Designing a nanobody against a bacterial WD40-like beta propeller repeat

How does a binder cover exposed hydrophobic side chains while accommodating the charges beside them? This site on a bacterial WD40-like beta propeller repeat poses that problem: its strands present aliphatic groups and tryptophan rings, bordered by loops carrying lysine and glutamate.

Target sequence: MSAAVNQGKYIAHPFVAPDESYLMWDAEKDGESTPDIYISFRQQDGSWGEAINMGDTINTPLYEQRPKVTPDGKYLFFWKGDVKTRDDGSRYVVGSPYWVDAKIIETLRPKE

Starting nanobody sequence: QVKLQESGGGLVQPGESLTLSCAVSVRFSIIFRMGWYRQAPGKQREMVASINIVGRTIYLDSVKGRFTVSRDNTKNTVKLQMNSLKPEDTAIYYCNAQVFQISGVLNYWGQGTQVTVSS

Computed backbone of the complex, before any changes:
Amino acid sequence: MSAAVNQGKYIAHPFVAPDESYLMWDAEKDGESTPDIYISFRQQDGSWGEAINMGDTINTPLYEQRPKVTPDGKYLFFWKGDVKTRDDGSRYVVGSPYWVDAKIIETLRPKE
Amino acid sequence: QVKLQESGGGLVQPGESLTLSCAVSVRFSIIFRMGWYRQAPGKQREMVASINIVGRTIYLDSVKGRFTVSRDNTKNTVKLQMNSLKPEDTAIYYCNAQVFQISGVLNYWGQGTQVTVSS
């Protein structure tokens, strides 16, 4: 899965549900300094719903990136990173994998 | 802005082939799915072929085995190879792209290109 993050801090690292019922990705909104994880659900007419921020259980002031659900559908994994600054002013990211129960996805699904 | 530019339509005889091509210009976005729809006079637009970012394809049943969709993720182009064309394939063919945007996943459409298969 490739990402198109060049020329900015917009949309990266998409995950496509095997049945295409939802999509997840990381993105950085205007005025935000770190990426958050978003989800969109496929609607009955085949179109995609508005992006939903996946909420405070997952998204924090740190970097949240690279969402994935395990093939059995049980776990949502993502990368969480903290930005560090070197003495010369350059920056780097230190991060680790995190996971939550994938049932959080269904709590976000719109009723209609 | 997202811009779709189609090429490759034309007039052909039954049994001949055409290749449709569509270049999708995007900035700061990823294209989830690209594909081709068609609309014949007096009919509703129908999906002909599509291919998602991981290469999974969907085809209209009447074109399976004759048409092949492919995409180049580095150039953001989608192509439709149309073989063994029949008069019932006559339609305006539209390029479609589903693009990840900050507001969600949105559909964009080309202007369409005419494919005519003479009887």

All structures and binding changes here are computational predictions, not measurements. Numbering is sequential along each chain rather than by an antibody scheme, and edits always refer to the binder.

The starting design, our first running best, uses all three binding loops. In CDR1, Ile30 and Phe32 cover hydrophobic target residues, and Arg33 forms a salt bridge with target Glu20. CDR2 adds hydrogen bonds, while CDR3 reaches the target's Trp25 and Trp48.

1. With V105L, is predicted binding tightened or loosened? Result: Loosened, by the look of it. Val105 in CDR3 rests against target Trp48. Leucine is also hydrophobic but reaches farther, and this design has no reliable pose to show where the extra length goes.

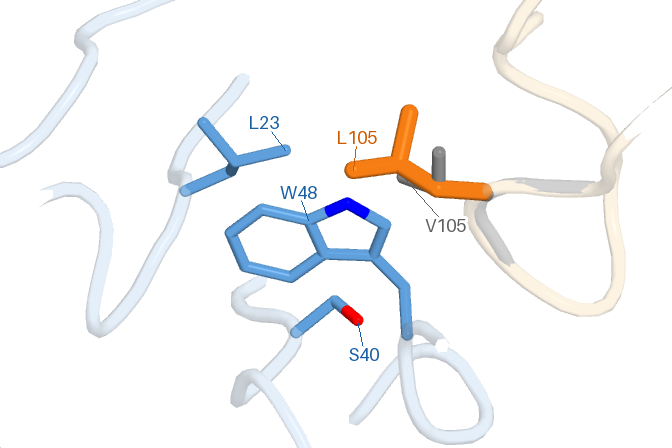
V105L laid onto the earlier pose near target Leu23, Ser40 and Trp48, with the old side chain gray, the new one orange and target residues blue. Only one of the repeated predictions is pictured each time, with dashes for its possible hydrogen bonds; the description keeps to bonds found in a majority of the models.

2. Could you tell me whether S29L+F32W tends to improve or spoil binding? Result: It tends to spoil it in the prediction. In CDR1, Ser29 has no steady contact, while Phe32 lies against target Val16, Leu23 and Trp48. Tryptophan may be too bulky there, but the pose is uncertain and either edit could be responsible.

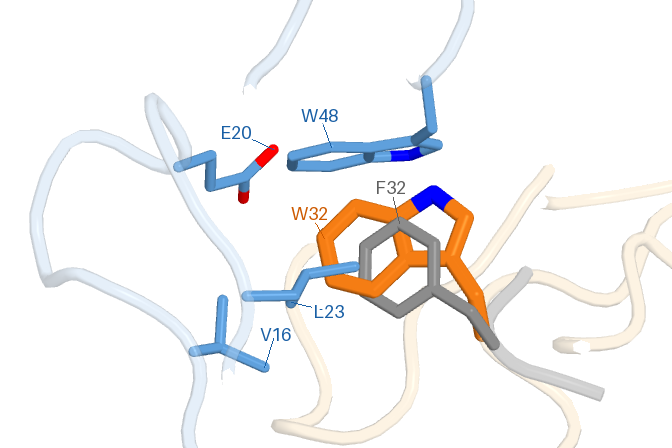
F32W with target Val16, Glu20, Leu23 and Trp48.

3. Would I30T+G104L make the binder better? Result: Probably not; modelled binding looks worse. Ile30 covers target Ile11, Ala12 and Pro14, while Gly104 in CDR3 grazes target residues 49 to 51. Threonine brings a hydroxyl to a nonpolar patch and leucine restricts a flexible backbone, so either might explain the unsettled pose.

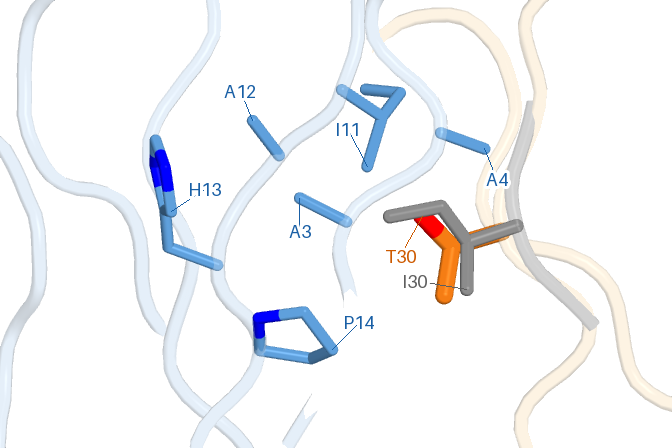
I30T laid onto the earlier pose near target Ile11, Ala12 and Pro14.

4. Up, down or flat: how does R27P+F100L affect predicted binding? Result: Down. Arg27 in CDR1 has no lasting contact, whereas Phe100 in CDR3 sits against target Pro14, Leu23 and Trp25. Proline constrains the backbone and leucine covers less surface than the ring, but no dependable pose emerges to separate their effects.

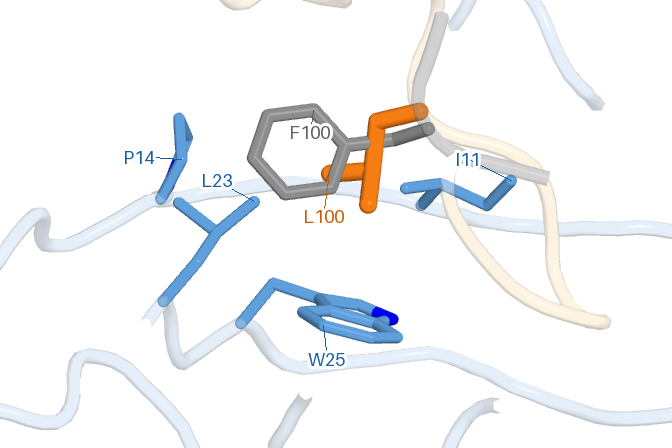
F100L with target Ile11, Pro14, Leu23 and Trp25.

5. Does F28L+F32Y+S103T+G104S tighten or loosen the modelled interaction? Result: It appears to loosen it greatly. These edits disturb both CDR1, where Phe28 leans on target Gly8, and CDR3, where Ser103 makes a backbone-to-backbone hydrogen bond with target Ala51. The new contacts cannot be established, and no single edit can be blamed.

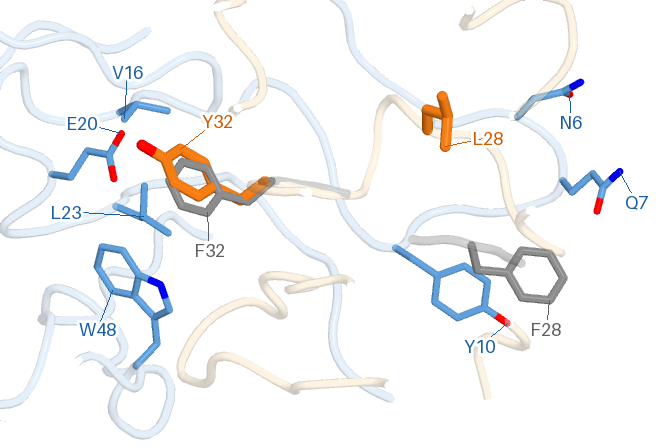
F32Y and F28L laid onto the earlier pose near target Tyr10, Val16, Glu20, Leu23 and Trp48.

6. Is S103T alone expected to improve or spoil binding? Result: To spoil it. Threonine could in principle keep the backbone bond to target Ala51, yet the model finds no convincing placement. Its branched side chain may favor a different loop shape in this background.

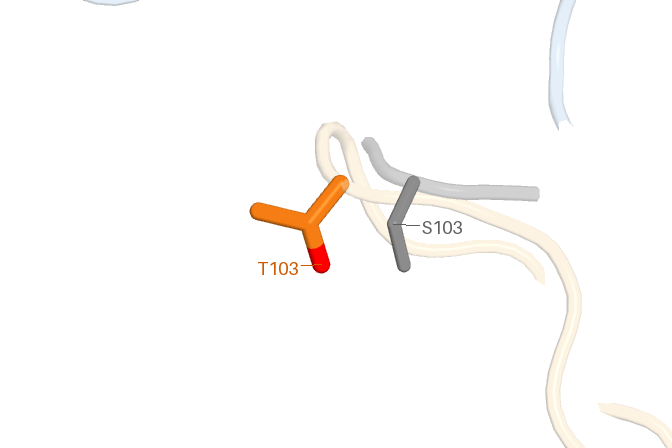
S103T laid onto the earlier pose, with no target residue close enough to be drawn.

7. Would R27Y+I102M+S103G+G104W give a better binder? Result: Probably not; the prediction is worse. Ile102 touches target Ile11 and Lys29. Replacing it with flexible methionine, while shifting the glycine and adding tryptophan, may reshape the CDR3 tip, although the pose is too doubtful to say.

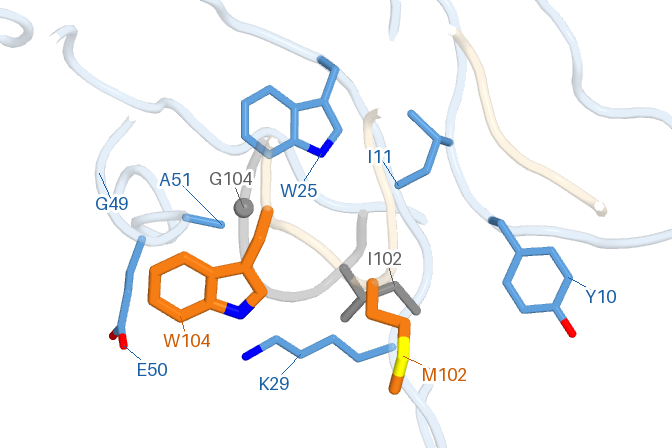
I102M and G104W laid onto the earlier pose near target Ile11, Lys29, Glu50 and Ala51.

8. Does V105M send predicted binding up, down or nowhere? Result: Down. The valine contact with target Trp48 gives way to an unresolved pose. Since leucine fares similarly, the starting interface may not readily accommodate a longer side chain here.

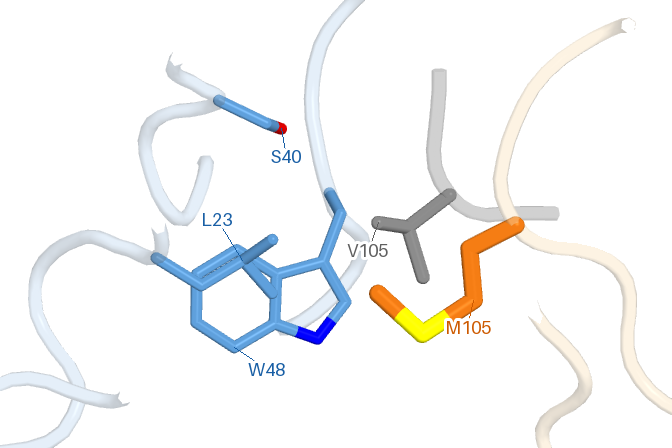
V105M with target Leu23, Ser40 and Trp48.

9. With F28G, is computed binding tightened or loosened? Result: Greatly tightened, by the look of it. The ring's contact with target Gly8 disappears, Gly28 makes no steady contact, and binder Gln98 gains a hydrogen bond to the backbone of target Gly46. Less bulk or more backbone freedom may let the nanobody seat better. This design becomes the running best.

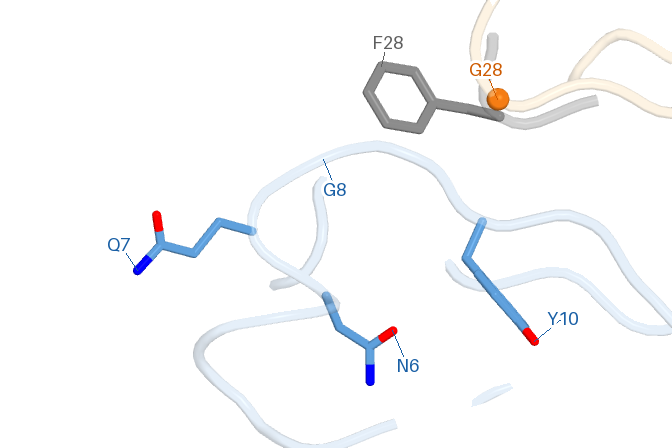
F28G with target Asn6, Gln7, Gly8 and Tyr10.

10. Can you say whether F32Y+Q98E+F100I+I102L improves or spoils binding? Result: It is predicted to improve it. Tyr32 keeps the ring's packing and adds a hydrogen bond to target Glu20. Glu98 in CDR3 retains the bond to target Trp48 but loses the one to Gly46. Ile100 holds target Ile11, Leu23 and Trp25 but releases Pro14, and Leu102 keeps Lys9 and Lys29 but releases Ile11.

Elsewhere, Gly28 forms a backbone bond with target Ile11 and Val54 in CDR2 meets target Val16, although Arg33 now sits near the like charge of target Arg42. The new hydrogen bonds plausibly help, but no edit is isolated. All four carry forward in the running best.

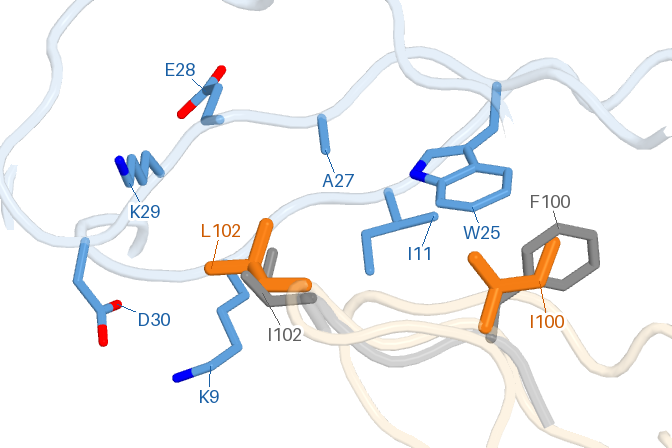
I102L and F100I with target Lys9, Ile11, Trp25 and Lys29.

11. Would S29A+I30Y+L102V+S103T improve the binder? Result: Probably not; computed binding looks worse. Ala29, Tyr30 and Thr103 keep their predecessors' contacts, while Val102 trades target Lys9 for Ile11. Binder Val54 loses target Val16, and Ile100 loses target Ile11, suggesting that the combination loosens packing beyond the edited positions.

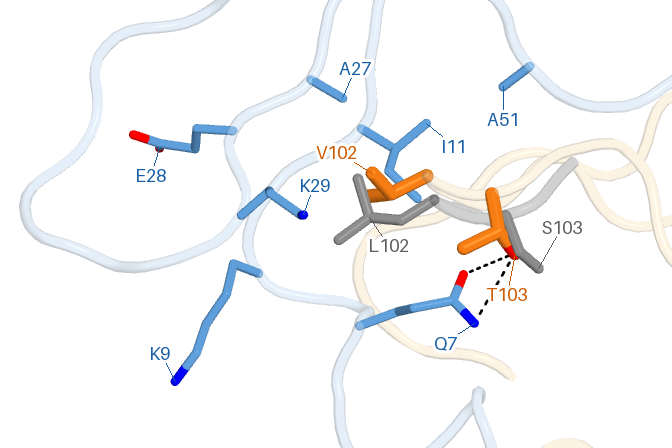
L102V and S103T with target Lys9, Ile11, Lys29 and Ala51.

12. Up, down or flat: what does S103L do to predicted binding? Result: Flat, more or less. The bond to target Ala51 persists, consistent with a contact made by the backbone alone. The running best keeps serine.

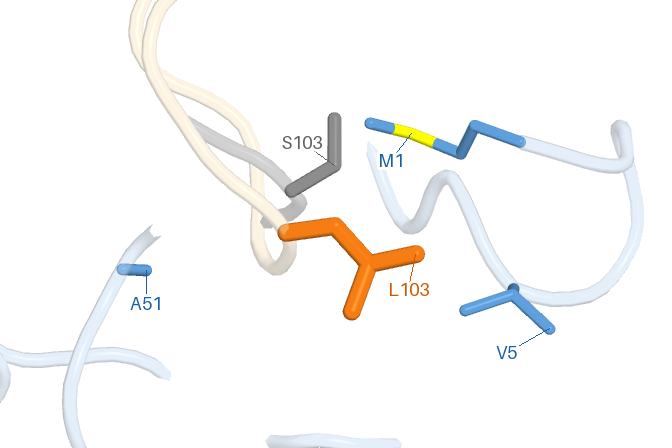
S103L with target Met1, Val5 and Ala51.

13. With N52R+E98Q+Q101I+V105L, is the modelled grip tighter or looser? Result: Much looser, it seems. In the running best, Asn52 in CDR2 brushes target Glu20, Gln101 in CDR3 skims target Lys9, Ile11 and Trp25, and Glu98 and Val105 engage target Trp48. Arginine might crowd the binder's existing arginines, but without a trustworthy pose the cause stays open.

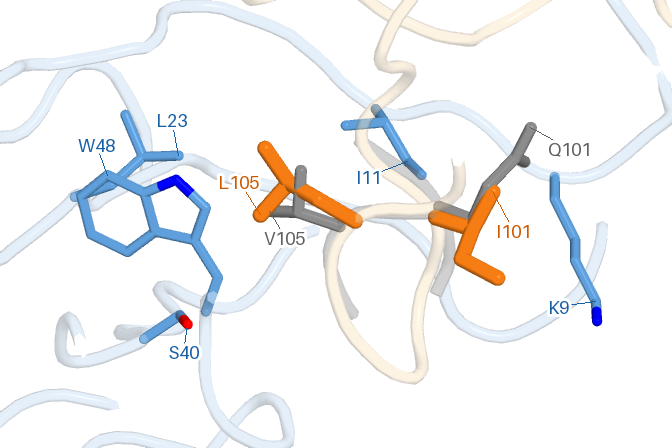
V105L and Q101I with target Lys9, Ile11, Leu23 and Trp48.

14. Does I30V+V105L tend to improve or spoil binding? Result: It tends to improve it in the model. Val30 keeps target Ala12 and Pro14 but lets go of Ile11. Leu105 extends from target Trp48 to Leu23 and Trp25, while Glu98 loses its Trp48 bond. Broader hydrophobic coverage may explain the gain. Since V105L alone hurts the starting design's prediction, any benefit probably depends on Val30 or the intervening edits. Both edits join the running best.

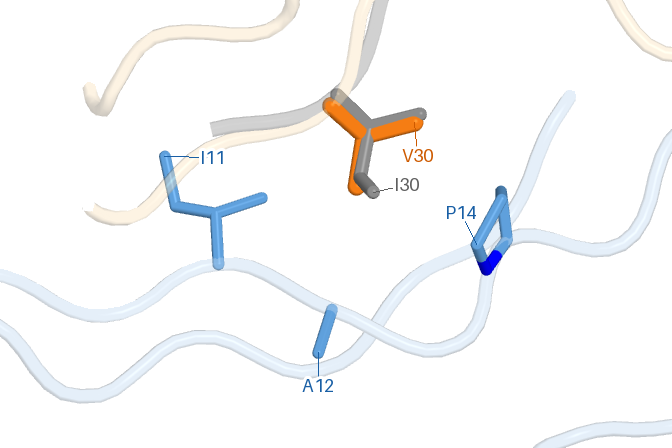
I30V with target Ile11, Ala12 and Pro14.

15. Would V54N+I100F+Q101F+L105V make a better binder? Result: Probably not; the prediction is far worse. Asparagine puts a polar group where Val54 meets target Val16, and Phe101 cannot make the hydrogen bond that Gln101 now forms with target Lys9. The reversions at 100 and 105 also alter packing around target Leu23 and Trp25. With no credible pose, these possible costs cannot be separated.

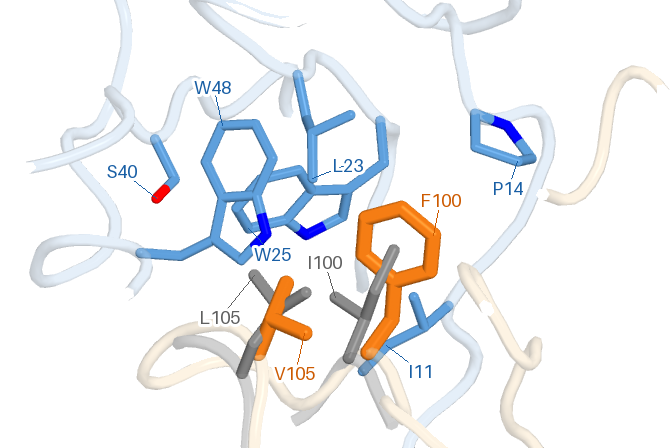
I100F and L105V with target Ile11, Leu23, Trp25 and Trp48.

16. Is predicted binding up, down or flat with Y32Q? Result: Sharply down. Gln32 retains only target Leu23, losing Val16, Trp48 and the hydrogen bond to Glu20. Binder Gln101 also loses target Lys9, and the restored bond from Glu98 to target Trp48 does not compensate. A polar side chain apparently cannot replace the ring.

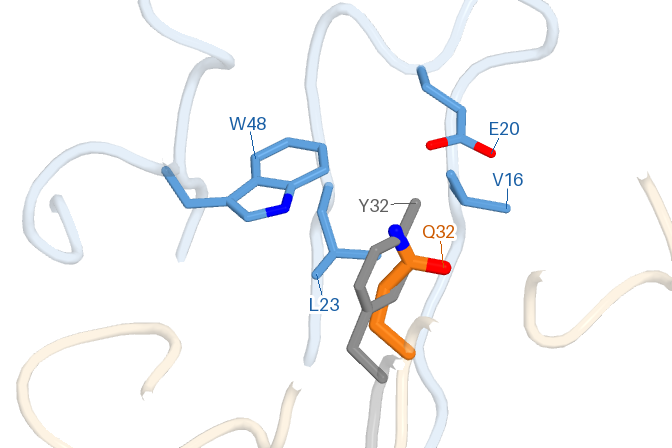
Y32Q with target Val16, Glu20, Leu23 and Trp48.

The overall best is design 14, carrying F28G+I30V+F32Y+Q98E+F100I+I102L+V105L. Its interface is confidently modelled, and its predicted binding is far better than the start's.

Final nanobody sequence: QVKLQESGGGLVQPGESLTLSCAVSVRGSVIYRMGWYRQAPGKQREMVASINIVGRTIYLDSVKGRFTVSRDNTKNTVKLQMNSLKPEDTAIYYCNAEVIQLSGLLNYWGQGTQVTVSS

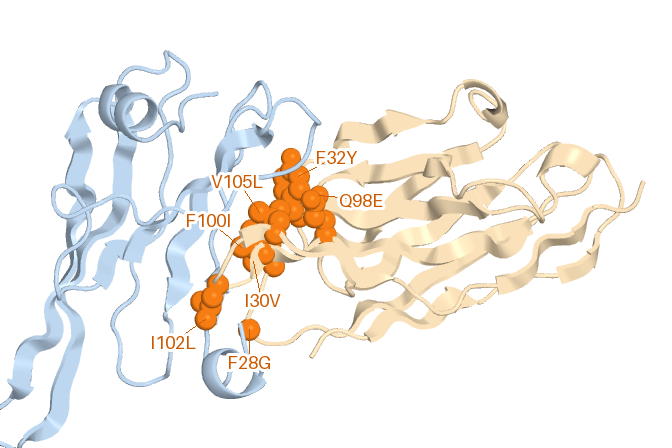
The whole final complex, with the target pale blue, the binder pale orange and side chains that differ from the start as orange spheres.

What does this target want? The predictions favor glycine at binder position 28 and tyrosine at 32, whose ring covers target Val16, Leu23 and Trp48 while its hydroxyl reaches Glu20. They favor aliphatic side chains around these: Val30 on target Ala12 and Pro14, Val54 on Val16, Ile100 and Leu105 on Leu23 and Trp25, and Leu102 against Lys9, Ile11 and Lys29. Support for these aliphatic choices comes from combined edits.

At the polar rim, the favored design directs Arg33, Asn52 and Arg56 toward target Glu20 and Gln101 toward target Lys9, while the backbones at 28 and 103 bond to target Ile11 and Ala51. The predictions argue against phenylalanine at 28, losing the ring at 32, and lengthening 105 in the otherwise unchanged starting design. Threonine at 103 also warrants caution, since every design containing it is predicted to bind worse than the design it is made from.